Engineer: The target is a thioredoxin domain-containing protein from a Marinimicrobia bacterium.

Target sequence: MLQRKNESYTLRFVHRLWIFGFFFCFNCGGFELRLITVDELLREVRSYRGEKAVLVNIWATWCKPCVDEFPMIVNLENTEKDLKVIFVSADFIDNKKEVKKFLIQQNLKEDLFIKNQKDQKFIDGLHKDWTGALPFTILFGKTTGKVVDYWEGKRSKKEFLAAIRKTIK

Starting antibody Fv, numbered sequentially along each chain: VH: QVQLVQSGAEVKKPGSSVKVSCKASGGGFGYHDNSWVRQAPGQGLEWMGSIDVYEGETNYAQKFQGRVTITADESTSTAYMELSSLRSEDTAVYYCARHQFFTPLHWGQGTLVTVSS VL: DIQMTQSPSSVSASVGDRVTITCRASQGIGKKLNWYQQKPGKAPKLLIYAAKGEISGVPSRFSGSGSGTDFTLTISSLQPEDFATYYCQQYKNPPTFGQGTKVEIK

Backbone model:
Amino acid sequence: MLQRKNESYTLRFVHRLWIFGFFFCFNCGGFELRLITVDELLREVRSYRGEKAVLVNIWATWCKPCVDEFPMIVNLENTEKDLKVIFVSADFIDNKKEVKKFLIQQNLKEDLFIKNQKDQKFIDGLHKDWTGALPFTILFGKTTGKVVDYWEGKRSKKEFLAAIRKTIK
Amino acid sequence: QVQLVQSGAEVKKPGSSVKVSCKASGGGFGYHDNSWVRQAPGQGLEWMGSIDVYEGETNYAQKFQGRVTITADESTSTAYMELSSLRSEDTAVYYCARHQFFTPLHWGQGTLVTVSS
Amino acid sequence: DIQMTQSPSSVSASVGDRVTITCRASQGIGKKLNWYQQKPGKAPKLLIYAAKGEISGVPSRFSGSGSGTDFTLTISSLQPEDFATYYCQQYKNPPTFGQGTKVEIK
Repeated sequence: MLQRKNESYTLRFVHRLWIFGFFFCFNCGGFELRLITVDELLREVRSYRGEKAVLVNIWATWCKPCVDEFPMIVNLENTEKDLKVIFVSADFIDNKKEVKKFLIQQNLKEDLFIKNQKDQKFIDGLHKDWTGALPFTILFGKTTGKVVDYWEGKRSKKEFLAAIRKTIK
Repeated sequence: QVQLVQSGAEVKKPGSSVKVSCKASGGGFGYHDNSWVRQAPGQGLEWMGSIDVYEGETNYAQKFQGRVTITADESTSTAYMELSSLRSEDTAVYYCARHQFFTPLHWGQGTLVTVSS
Repeated sequence: DIQMTQSPSSVSASVGDRVTITCRASQGIGKKLNWYQQKPGKAPKLLIYAAKGEISGVPSRFSGSGSGTDFTLTISSLQPEDFATYYCQQYKNPPTFGQGTKVEIK
């Protein structure tokens, strides 16, 4: 409870901070999935223009190829300094807890998104050539902020890196 | 975790109508299309129609045009399929399905409708 | 409407056999094809989406291939629990099912 009566912060107080900090860190699993529309997603993407290329990956917990390639994509953001990765879950909203658990297992700490929009509007707003098949990956150029590449289906690390090279340069 | 629960079995007389309900659990009901498929005894699957729950737009198989009405109620997260002018050939199990990106990922348990005199 | 023709209409096979089921569309549908398994008295279960997309929890012995007009579902090593009827469905518009393929275990 944070409403403790302005108790003094002293060294004996460290016990409380550790207990509270420990509990608060376990409650860090309270990362909220941010509900997102396609327009909000594209605004997120545009905020990186001039600084990073952006890889958007649309996935779902029921989609085995999505789940299989996920750890590799997470690692790309860690190793490719001019790349931002944004994952958006297409799961039903009532599956938020399972989505959140998976993202936490991947050591994702921020920018946790789940689609909150009619499927057809989200698909059409993201790219006209997307059939809605998952996974869907779309890359935005570092300098232009415009689409450079996109594909449906699972790909290898080598294929991802080849596409990323086009976006960073 | 998404569950689709359909109304119970019905016995109907020829010439009457039946309305089958399909209740979805959870949120985002209007974000996903609902469709209906039937299966007569010993027969294959037959697509009947769908509704874009958000826009209210319906799409019906030609065979059922004029006899089928698919509706949805967002406030109760329930879709309905009504089939009128029933015949003995309409005896079937009726399934609802809920789509995610054109993928009918979840299906109701089915509703047996028996049309007999 | 797009007609879907499945082959064979039935197959009798032993445990461990490779089973192949084909679907042919009367016109091009790209990859807009799903495969379903249906056991007696149960609702259809989605096995494969978008011609070859795998579903979490579906055994890896099930695979899909093809595009355009010709599609295949393969069960690489038939198991006793795979006794069922299998359907393809195109969803380009309006959706239509194949007539089904009944797989029987010898």

Analyst: All structures and outcomes here are computed, with no binder made or measured.

Engineer: The first candidate is H:Phe101Tyr, with H: marking the heavy chain, L: the light, and no prefix the target. This CDR-H3 phenylalanine nestles among Ala90, Lys115, Asp119, Ile123, Trp130, Gly132 and Leu134. What happens?

Analyst: The modelled interface deteriorates sharply. Tyrosine keeps the backbone hydrogen bond to Asp119 but loses Trp130 and Gly132. The largely nonpolar pocket probably accommodates the extra hydroxyl poorly.

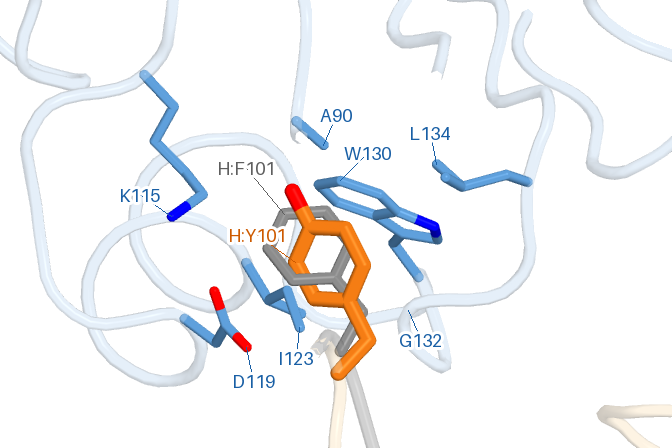
H:Phe101Tyr near Ile123, Trp130 and Leu134, with old side chains gray, new ones orange and target residues blue. Only one of the repeated predictions is pictured each time, with dashes for its possible hydrogen bonds; the text goes by what most predictions agree on, which may be fewer bonds.

Engineer: And H:Leu105Lys? That CDR-H3 leucine lies against Trp62 and Phe92.

Analyst: It is strongly disfavored by the calculation. No reliable binding arrangement emerges, so its contacts are unknown. A charge may be unwelcome where leucine covers aromatic rings.

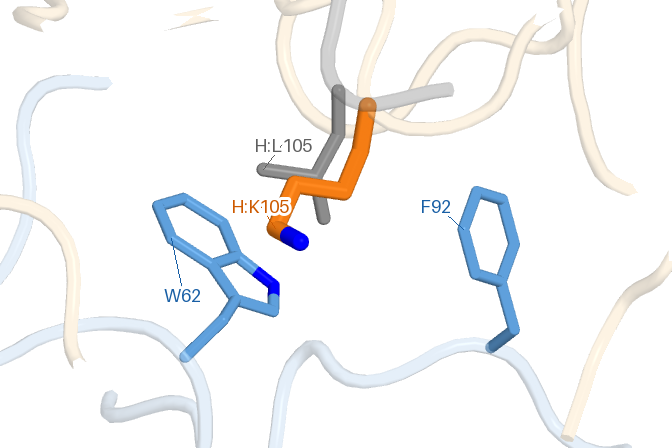
H:Leu105Lys with target Trp62 and Phe92.

Engineer: Next come H:His32Arg, H:Thr103Ser and L:Ser56Asn together. The histidine touches Phe92 and hydrogen-bonds to Asp119, the threonine touches Trp62, and the serine hydrogen-bonds to the backbone of Thr61 and Trp62.

Analyst: This is expected to be a much weaker binder. Arginine trades the Asp119 bond for a salt bridge with Asp94. Asparagine reaches Lys64 but loses a bond to Trp62, which H:Ser103 only grazes and L:Ile55 leaves. A looser hold on Trp62 may be responsible, though no substitution is isolated.

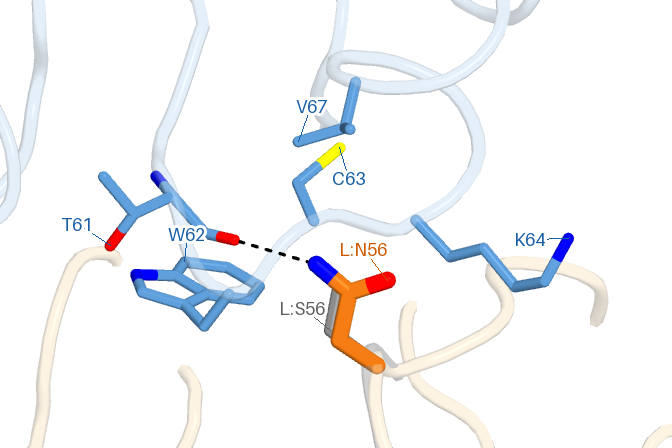
L:Ser56Asn with target Thr61, Trp62 and Lys64.

Engineer: What about H:Tyr31Trp, H:Leu105Arg and L:Tyr49Trp? H:Tyr31 in CDR-H1 lies along Asn116 to Asp119, and the leucine spans Trp62 and Phe92. Framework L:Tyr49 touches Trp62 and Leu134, hydrogen-bonding to the latter's backbone.

Analyst: The set is far inferior by the score. H:Trp31 bonds to Asn116 instead of Asp119, arginine loses Phe92, and H:Thr103 leaves Trp62. L:Trp49 adds Ala133 but forfeits the Leu134 bond. The charge at H:105 is suspect, given the lysine result, but any of them could contribute.

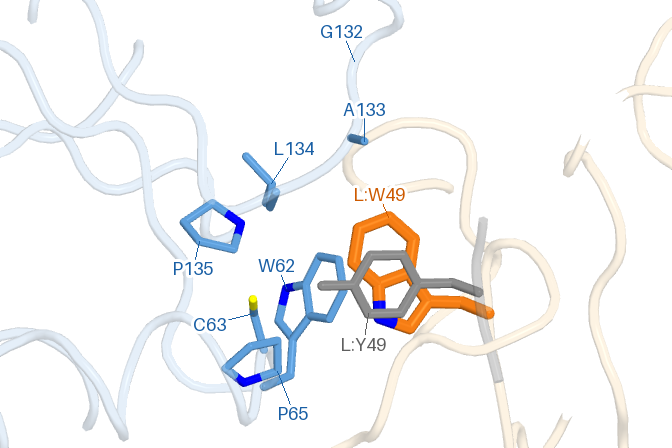
L:Tyr49Trp with target Trp62, Ala133 and Leu134.

Engineer: Take L:Glu54Leu in CDR-L2. The glutamate rests against Lys64, and their backbones share a hydrogen bond.

Analyst: It is expected to help, and becomes the reference. Leucine preserves both interactions, while H:Gln100 gains a bond to the Asp91 backbone. Glutamate formed no salt bridge here, so a nonpolar side chain may suit the lysine's hydrocarbon stem better.

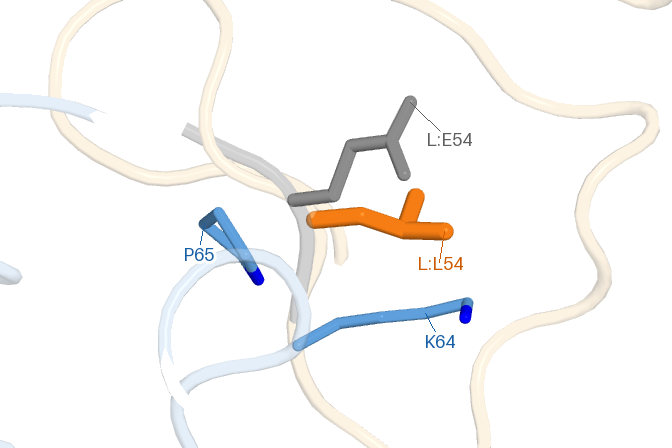
L:Glu54Leu with target Lys64 and Pro65.

Engineer: Now H:Glu55Tyr, L:Tyr49Trp and L:Leu54Ile. In the reference, the CDR-H2 glutamate just brushes Lys118 and Lys121, the tyrosine touches Trp62 and bonds to Leu134, and the leucine holds Lys64.

Analyst: The calculation disfavors this heavily. H:Tyr55 settles against Lys118 and H:Asp33 gains a salt bridge there, but tryptophan again lacks the Leu134 bond. Isoleucine keeps only its backbone bond to Lys64, and H:Gln100 loses its bonds to Ala90 and Asp91. These losses plausibly outweigh the gains, with the blame unresolved.

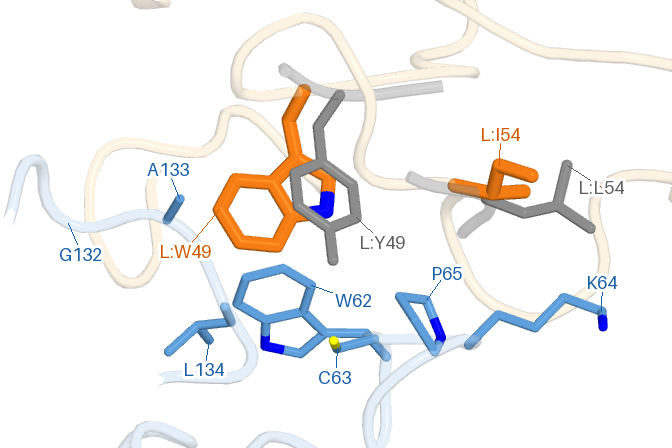
L:Tyr49Trp and L:Leu54Ile with target Trp62, Lys64 and Leu134.

Engineer: How does H:Phe101Met fare, in the pocket where phenylalanine meets Ile123, Trp130, Gly132 and Leu134?

Analyst: The modelled interface improves, and this candidate takes over as the reference. Methionine gives up only Lys115, retaining the Trp130 and Gly132 contacts that tyrosine lost. Its flexible, nonpolar chain probably fits the pocket more comfortably than a rigid ring.

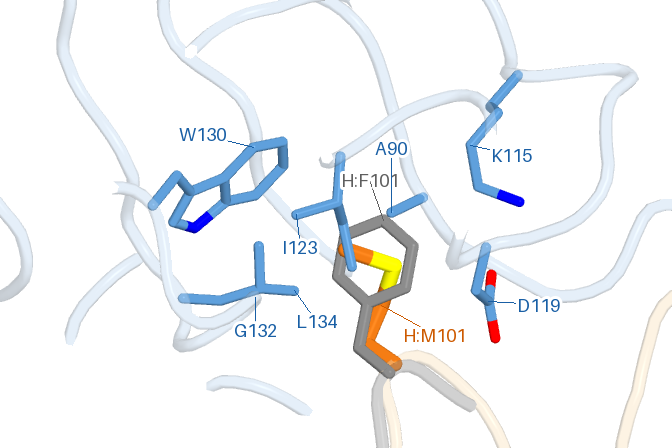
H:Phe101Met with target Ile123, Trp130, Gly132 and Leu134.

Engineer: Consider H:Tyr31Phe. The tyrosine currently touches Asn116 and Gln117, with a hydrogen bond to Asn116.

Analyst: The score is essentially level, so the reference stands. Phenylalanine loses that bond but adds Ile93 and Lys118. Elsewhere, H:His32 bonds to Asp119 and H:Met101 loses Gly132. The hydroxyl appears dispensable.

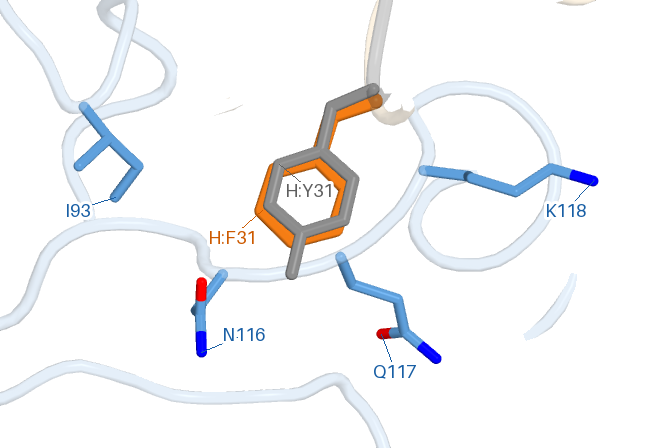
H:Tyr31Phe with target Ile93, Asn116, Gln117 and Lys118.

Engineer: What of H:Gly26Asn, L:Tyr49Arg and L:Gly53Ala? The glycines skim Asp94 and Pro65 respectively, while the tyrosine engages Trp62 and Leu134.

Analyst: Together they are expected to hurt. Asparagine meets Asp94 and alanine still hardly reaches Pro65. Arginine keeps Trp62 but abandons Leu134, and H:Gln100 leaves Trp62. Losing the Leu134 bond is a recurring suspect, although L:49 never changes alone.

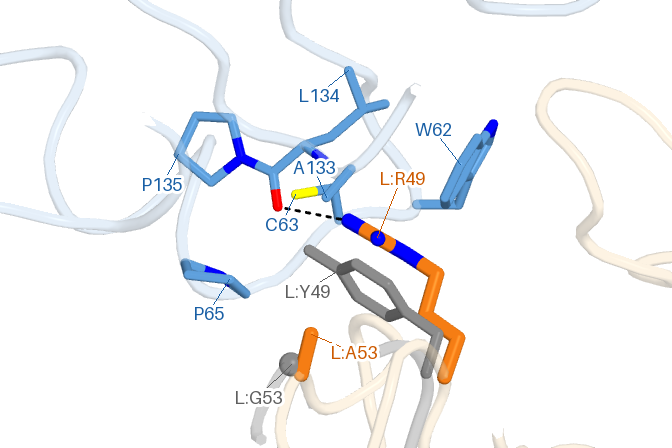
L:Tyr49Arg and L:Gly53Ala with target Trp62, Pro65 and Leu134.

Engineer: Another candidate combines H:Glu55Ser, H:Arg98Lys and H:Gln100Lys. The glutamate now pairs with Lys118, and the CDR-H3 arginine touches Phe92 and pairs with Asp94. The glutamine lies against Trp62 and Ala90 to Phe92, hydrogen-bonding to Trp62 and the Ala90 and Asp91 backbone.

Analyst: It is inferior by the score. Serine drops the salt bridge, while H:Lys98 reproduces arginine's contacts. H:Lys100 pairs with Asp119 but loses glutamine's hydrogen bonds and approaches the like-charged Lys115. That exchange looks the likeliest cost, though it is not isolated.

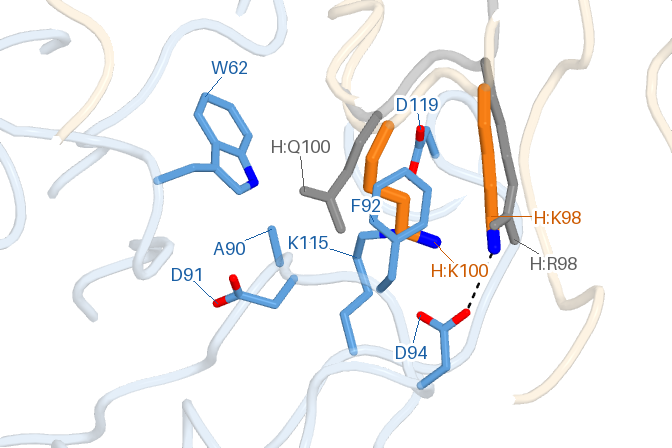
H:Gln100Lys and H:Arg98Lys with target Phe92, Asp94, Lys115 and Asp119.

Engineer: And H:Glu55Thr alone, replacing the glutamate that pairs with Lys118?

Analyst: The calculation is about neutral, leaving the reference unchanged. Threonine makes no lasting contact, and H:Gln1 picks up a backbone bond to Asn95. The salt bridge seems to be worth little, perhaps because water competes for it.

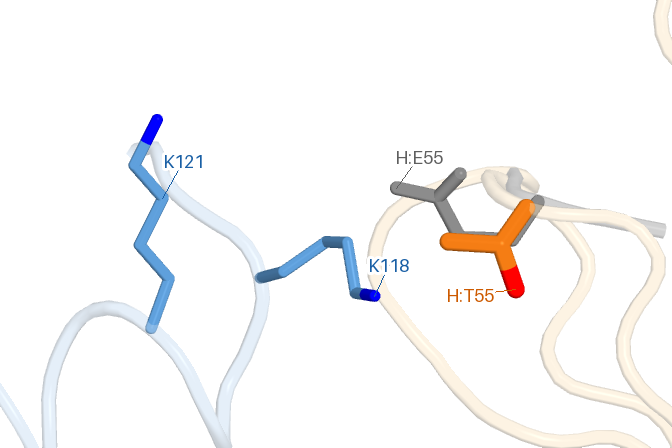
H:Glu55Thr with target Lys118 and Lys121.

Engineer: Then L:Ile55Trp, where the CDR-L2 isoleucine leans on Trp62?

Analyst: A far weaker binder is expected. The prediction yields no trustworthy placement, so I can only infer that the bulky ring crowds Trp62.

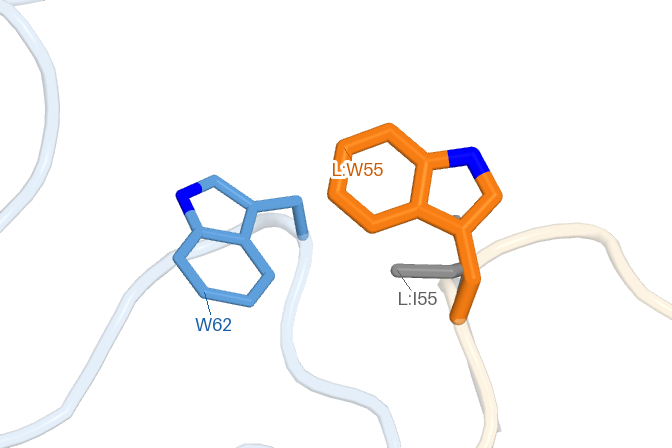
L:Ile55Trp with target Trp62.

Engineer: Suppose we combine H:Asp33Glu, H:Glu55Asp and L:Lys31Ser. The aspartate has no stable target contact, the glutamate pairs with Lys118, and the CDR-L1 lysine pairs with Glu152.

Analyst: This combination is favored by the calculation and becomes the reference. H:Asp55 keeps the Lys118 salt bridge, while neither H:Glu33 nor L:Ser31 steadily touches the target. H:Val2 gains Asp94 and H:Tyr31 gains Lys118, but several contacts disappear, including H:Gln100 with Trp62. The contacts do not explain the gain, and no single substitution can take the credit.

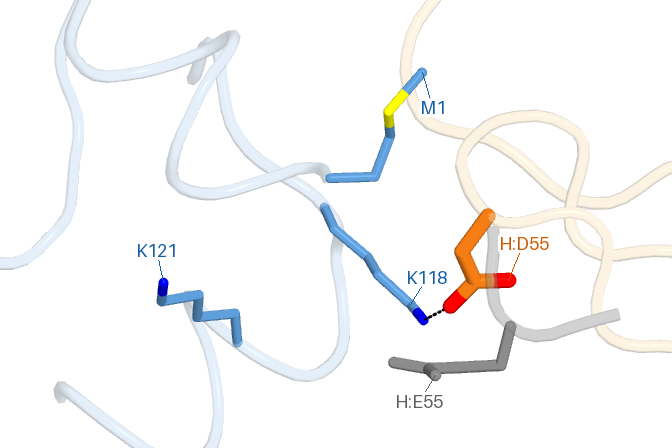
H:Glu55Asp with target Lys118 and Lys121.

Engineer: What does H:Arg98Phe do? The arginine lies against Phe92 and forms a salt bridge with Asp94.

Analyst: The modelled interface deteriorates. Phenylalanine holds neither partner, H:Leu105 loses Phe92, and H:Val2 loses Asp94. H:Gln100 swaps its Ala90 bond for bonds to Trp62 and Phe92. The site probably wants a long, positive side chain that can reach both ring and carboxylate.

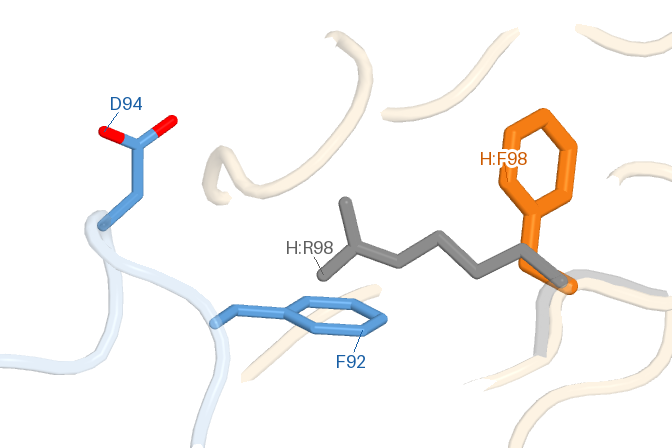
H:Arg98Phe with target Phe92 and Asp94.

Engineer: Which design is best overall?

Analyst: The one carrying H:Asp33Glu, H:Glu55Asp, H:Phe101Met, L:Lys31Ser and L:Glu54Leu. It is expected to be a much stronger binder than the start, and its interface is predicted with confidence.

Final sequences: VH: QVQLVQSGAEVKKPGSSVKVSCKASGGGFGYHENSWVRQAPGQGLEWMGSIDVYDGETNYAQKFQGRVTITADESTSTAYMELSSLRSEDTAVYYCARHQMFTPLHWGQGTLVTVSS VL: DIQMTQSPSSVSASVGDRVTITCRASQGIGSKLNWYQQKPGKAPKLLIYAAKGLISGVPSRFSGSGSGTDFTLTISSLQPEDFATYYCQQYKNPPTFGQGTKVEIK

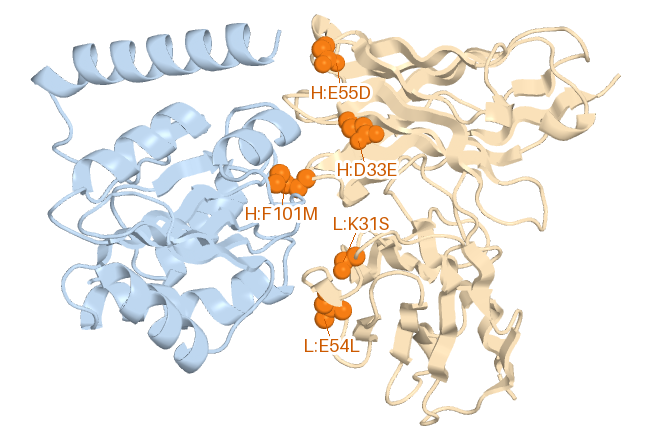
The final complex, with the target pale blue, the binder pale orange and side chains that differ from the start as orange spheres.

Engineer: So what does this target want from a binder?

Analyst: The predictions favor close cover of Trp62 and Phe92, supplied by H:Leu105 with H:Thr103, L:Ile55 and L:Tyr49 around the tryptophan. They favor flexible, nonpolar methionine at H:101 in the Ile123, Trp130 and Leu134 pocket, leucine at L:54 against Lys64, and a positive side chain at H:98 facing Asp94.

Hydrogen bonds from H:Gln100, L:Tyr49 and L:Ser56 to the target backbone look worth keeping, though that evidence comes from combined substitutions. H:31 accepts tyrosine or phenylalanine, and the salt bridge at H:55 appears optional. The calculations argue against a hydroxyl-bearing ring at H:101, positive charge at H:105, phenylalanine at H:98 and tryptophan's bulk at L:55.